Nanobody variants against an EXPERA domain-containing protein

How does one binder cover both oily rings and polar groups that would otherwise sit in water? Our site, on an EXPERA domain-containing protein, poses that problem: aromatic side chains on a helix lie beside a histidine and a loop bearing glycines and a lysine. Every structure and outcome we discuss is computed, not measured.

Here is the target: MGKPYTHTPNSLFTLWLSVSLPLVLWDFSYVMLRPHSMPGGKYHLPWKPYALYCEIDLVYGFQHYYDGNGFNPAQSAMNFVETMGYFYYLWLVRGGTGEAGLLGVKKVVGKTAGKAVMVGLVACTATFWKTVIYWLIEILGGYKNIGHNDFNTIFWFWIMTNGPWLVLPLYGIYKFGSEIVEGLSGSEEVNGGKVE

And here is our starting nanobody: EVQLVESGGGVVQPGRSLRLSCAASGFDDDDEYGHWVRQAPGKGLEWIGNIDDDDDPLYNPSLKSLVTISRDDSTNTLYLQMNSLRAEDTAIYYCARFRPHFDSGTRWENPSWGKGTLVTVSS

Numbering is sequential along each chain. Changes are always in the binder, and each step is compared with the parent, the best design so far.

Step 1. We begin with E32S+R99E+P100D. In CDR1, E32 has no steady contact; in CDR3, R99 makes a backbone hydrogen bond to target H36, and P100 rests against target K42. With these changes, affinity is predicted to be higher, so this becomes the parent. S32 stays free, E99 only grazes H36, D100 still meets K42, and binder F102 gains contact with H36. Added negative charge may suit the lysine's neighbourhood, though no new salt bridge appears.

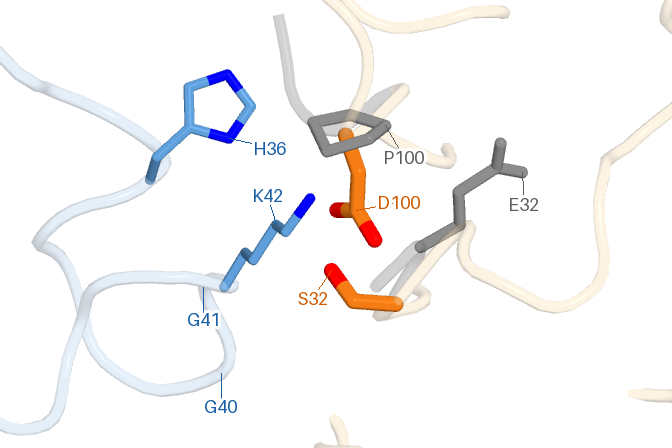
P100D and E32S near target H36 and K42, with old side chains gray, new ones orange and target residues blue. Dashes in these pictures mark polar contacts in a single prediction; the text follows the consensus of the predictions, so the two can differ.

Step 2. Next comes Y33W+G34L+E109L. Y33 in CDR1 lies against target G40 and G41; the other two lack steady contacts. The expected effect on affinity is strongly detrimental. No reliable binding arrangement emerges, perhaps because the bulkier CDR1 no longer fits beside the target loop.

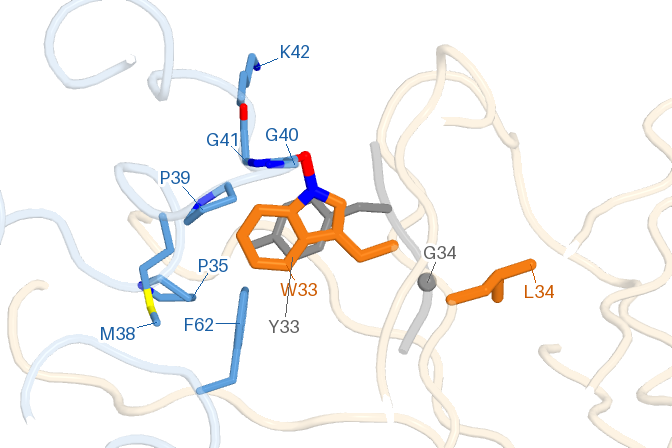
Y33W and G34L beside target P39, G40 and G41.

Step 3. Now take S32E+D100P+E109G, which restores two starting residues and puts glycine in CDR3. Of the old residues, only D100 steadily touches the target, at K42. Computed binding is much tighter, and we carry all three forward. E32 hydrogen-bonds to target H36 and the K42 backbone, while P100 lies against both residues. G109 makes backbone hydrogen bonds to target H36 and Y65, and binder W108 settles against target H36 and Y43. Since E32 was idle at the start, its surroundings evidently matter; glycine may let CDR3 reseat, but that change is not isolated.

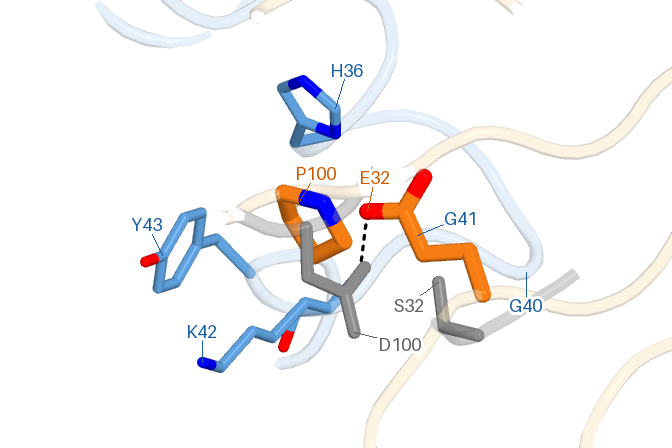
S32E and D100P with target H36, K42 and Y43.

Step 4. Consider L58W+F98W+W108T. Binder L58, in CDR2, touches target P39, E55 and F62; F98, in CDR3, touches target P35, Y65 and Y66; W108 covers target H36 and Y43. This binder is predicted to fall far short of the parent. W98 keeps its partners, but W58 loses E55 and F62, and T108 hardly reaches the target. Lost packing is the likely cost.

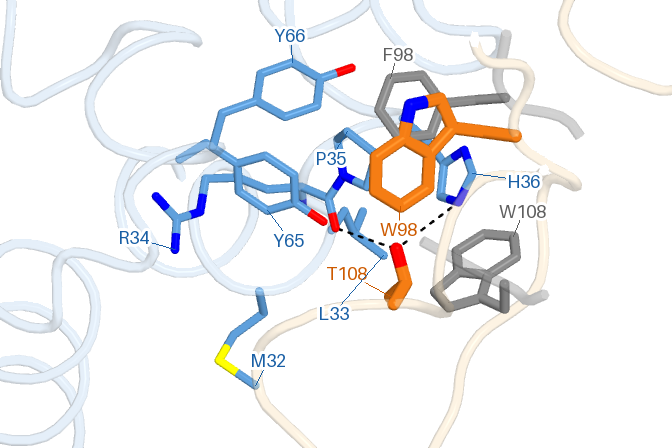
F98W and W108T among target P35, H36, Y65 and Y66.

Step 5. In E32Y+H35P+G109E, we replace the hydrogen bonders at 32 and 109, which share target H36, and a CDR1 histidine resting on target F62. The modelled engagement is far worse than the parent's. The binder shifts, Y32 and E109 find no steady partners, and P35 merely brushes target Y66. Losing the hydrogen bonds around H36 probably contributes.

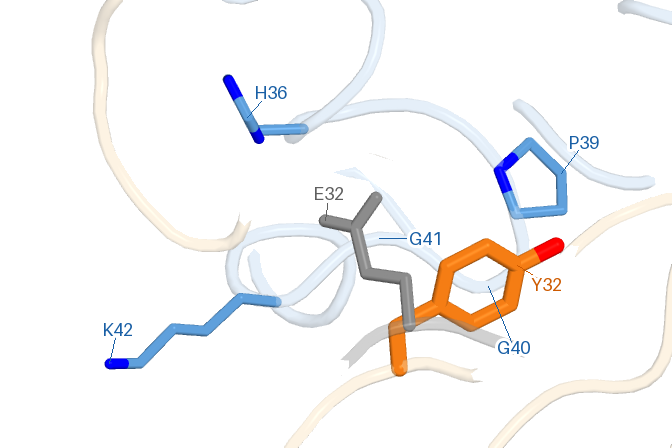
E32Y near target H36, G41 and K42.

Step 6. What about N50I+D52Y+P100T? In CDR2, N50 hydrogen-bonds to the backbone of target P39, and D52 grazes target G40; P100 touches target H36 and K42. Introducing these changes decreases predicted affinity. I50 reaches target F62 and Y52 covers P39 and G40, but T100 keeps only H36, and binder E32 loses its bond to that histidine. The added packing apparently fails to repay the lost hydrogen bonds.

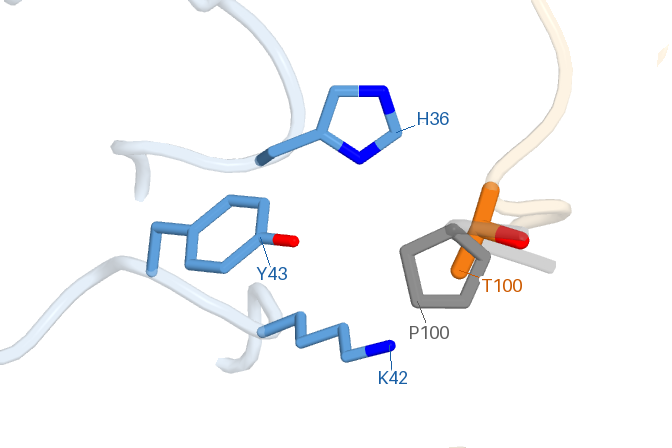
P100T beside target H36, K42 and Y43.

Step 7. H35Y+D52E+F98N alters the residues facing target F62, G40 and the P35, Y65 and Y66 cluster, respectively. Once these are in the sequence, affinity is expected to be much lower. The binder cannot be placed with confidence. Small, polar asparagine is plausibly a poor substitute for phenylalanine among those rings.

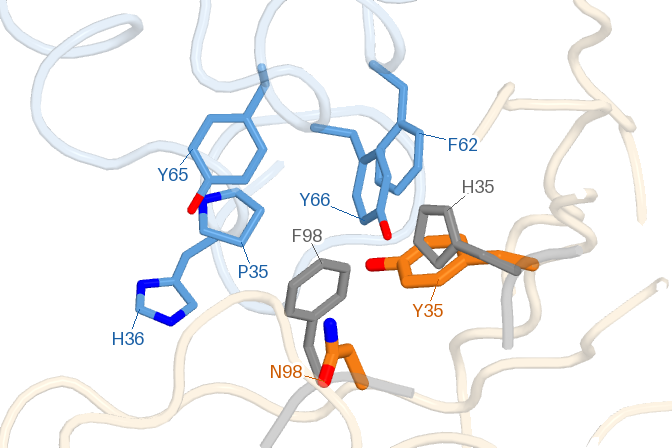
F98N and H35Y with target F62, Y65 and Y66.

Step 8. We turn to H35Y+N50R+F102H. H35 meets target F62, N50 bonds to target P39, and F102 in CDR3 now has no steady partner. The predicted effect on affinity is severely detrimental. The complex is too uncertain to read, though larger residues at 35 and 50 could crowd the interface.

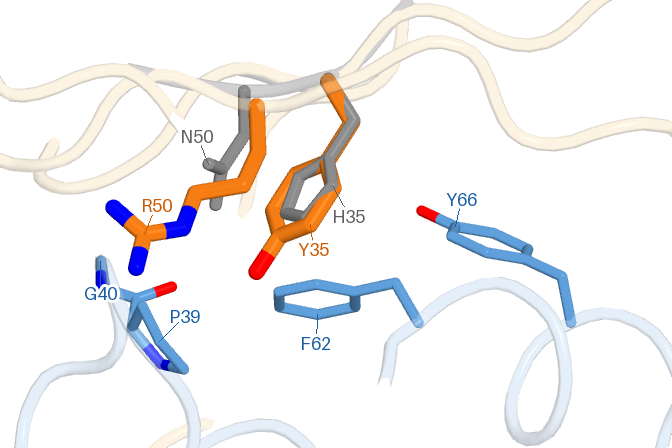
H35Y and N50R, overlaid on the parent's pose, near target P39 and F62.

Step 9. Here we have E32L+Y33T+W108Y. E32 and W108 both contact target H36, while Y33 has no steady contact in this parent. Binding is computed to be much weaker, with no dependable pose. Leucine's side chain cannot make glutamate's hydrogen bonds, which may be part of the reason.

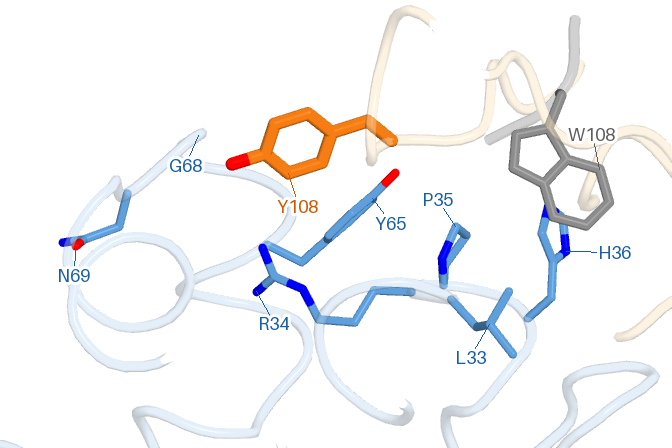
W108Y, overlaid on the parent's pose, near target P35, H36 and Y65.

Step 10. E32H+F102V+W108L changes the same two partners of target H36, along with the unengaged F102. This variant is predicted to underperform the parent badly. No convincing arrangement emerges; we can only suspect that it misses the acid near target K42 and the broad tryptophan ring.

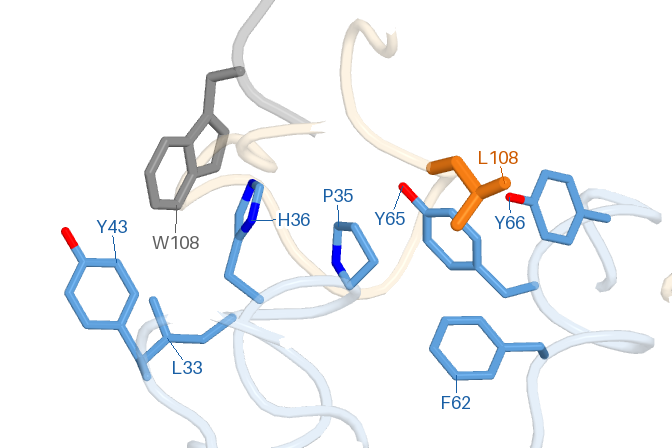
W108L, overlaid on the parent's pose, with target H36 and Y43.

Step 11. With E32S+F98V+W108E, we again change both H36 partners, plus the ring against target P35, Y65 and Y66. The target is engaged far less well in the prediction. The pose moves, S32 and E108 hold nothing steadily, and V98 touches target P35 and F62 but neither tyrosine. The binder seems to lose two footholds at once.

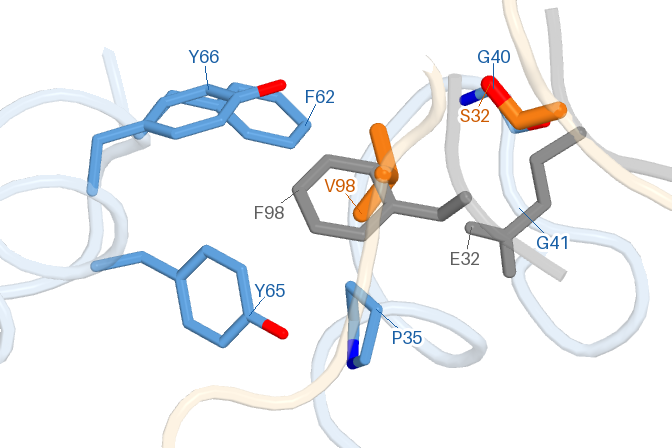
F98V and E32S near target P35, G41 and F62, with the parent overlaid on the variant's pose.

Step 12. Next is N50W+P100D+G109Y. N50 bonds to target P39, P100 rests on target H36 and K42, and G109 bonds to target H36 and Y65. These changes sharply reduce predicted affinity and leave no trustworthy pose. Two large rings may obstruct the close approach that those hydrogen bonds require.

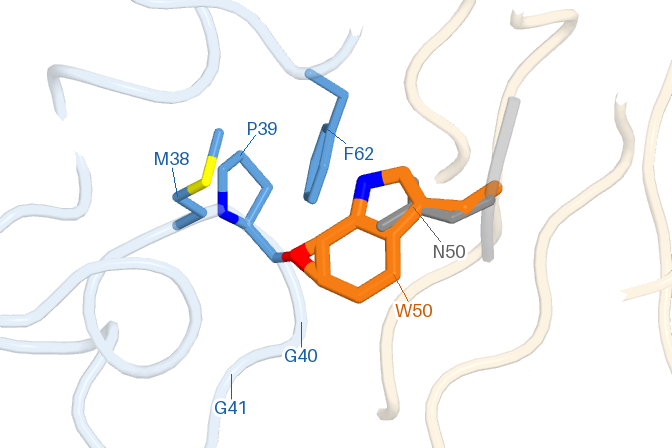
N50W beside target P39, G40 and F62.

Step 13. E32Y+Y33M+N50Y replaces the free Y33 and two side chains that bond to the target backbone, at K42 and P39. Affinity is predicted to be far lower. Placement is uncertain, but tyrosines may be too long to reproduce either bond.

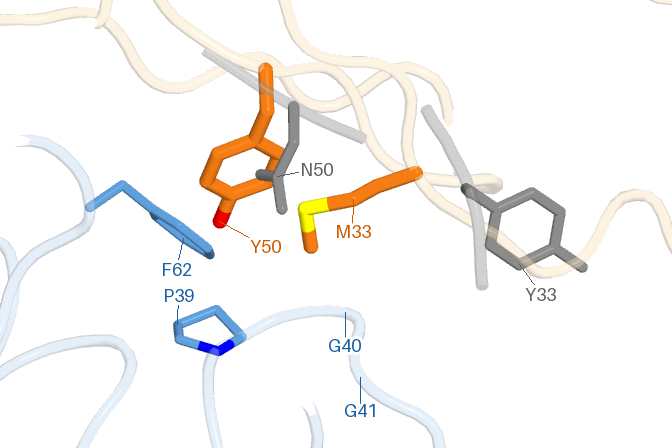
N50Y and Y33M near target P39, G40 and G41.

Step 14. Now consider Y33N+L58I+W108Y. Y33 is unengaged, binder L58 spans target P39, E55 and F62, and W108 covers target H36 and Y43. The computed effect on affinity is strongly detrimental. N33 gains target G40, but I58 keeps only P39, and Y108 moves to target Y65. Binder D30 loses a salt bridge to target K42, and binder P100 loses its packing. Shape seems to matter even within a chemical class.

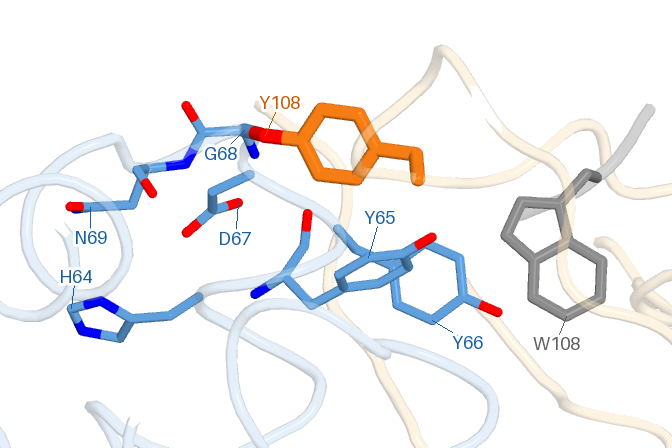
W108Y near target Y65 and Y66, with the parent overlaid on the variant's pose.

Step 15. N50L+P100W+W108V changes the asparagine bonded to target P39 and two rings against target H36. Modelled binding is much weaker. L50 touches target P39 and F62, and W100 covers target H36 and Y43, but V108 scarcely reaches H36 and the D30 salt bridge goes. A tryptophan at 100 apparently cannot make up for these losses.

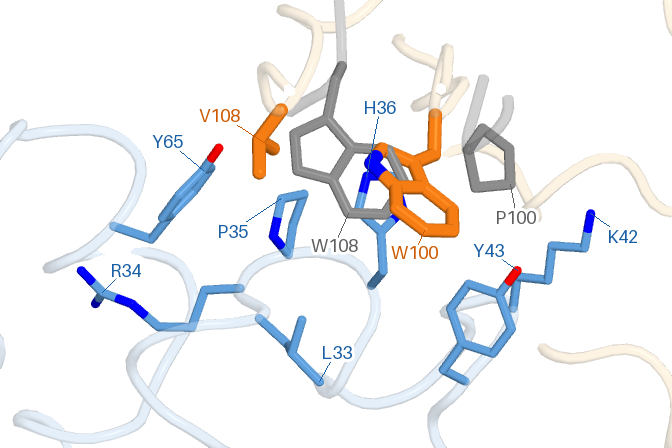
P100W and W108V around target H36, K42 and Y43.

Step 16. Take H35F+D52E+P100M. H35 lies on target F62, D52 skims target G40, and P100 meets target H36 and K42. This binder is predicted to perform far below the parent. Without a reliable pose, contacts cannot tell us why, though losing proline's rigidity might loosen CDR3.

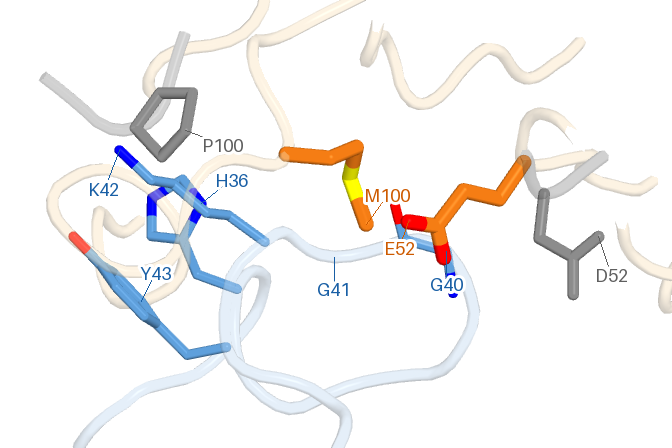
D52E and P100M, overlaid on the parent's pose, near target H36, G40 and K42.

The best design overall comes from step 3 and differs from the start by R99E+E109G. Its predicted binding is far better than the start's, with moderate confidence in the interface.

Its sequence is: EVQLVESGGGVVQPGRSLRLSCAASGFDDDDEYGHWVRQAPGKGLEWIGNIDDDDDPLYNPSLKSLVTISRDDSTNTLYLQMNSLRAEDTAIYYCARFEPHFDSGTRWGNPSWGKGTLVTVSS

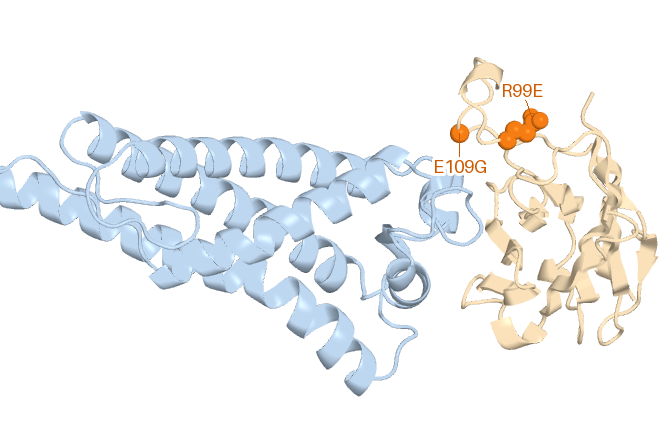
The final complex, target pale blue and binder pale orange, with side chains that differ from the start as orange spheres.

So what does this target want? Because changes came in groups, individual preferences remain inferences. On the polar side, the predictions favor acids at binder 30 and 32 for target K42 and H36, and a compact hydrogen bonder, N50, for the backbone of target P39. Around target H36, they favor proline at 100, tryptophan at 108 and glycine at 109.

Over target F62, Y65 and Y66, they favor the binder's H35, L58 and F98, backed by framework V37, W47 and W113, which were never varied. They argue against extra bulk at 35, 50 or 109, against shrinking the rings at 98 and 108, and against trading well-placed hydrogen bonds for more hydrophobic surface.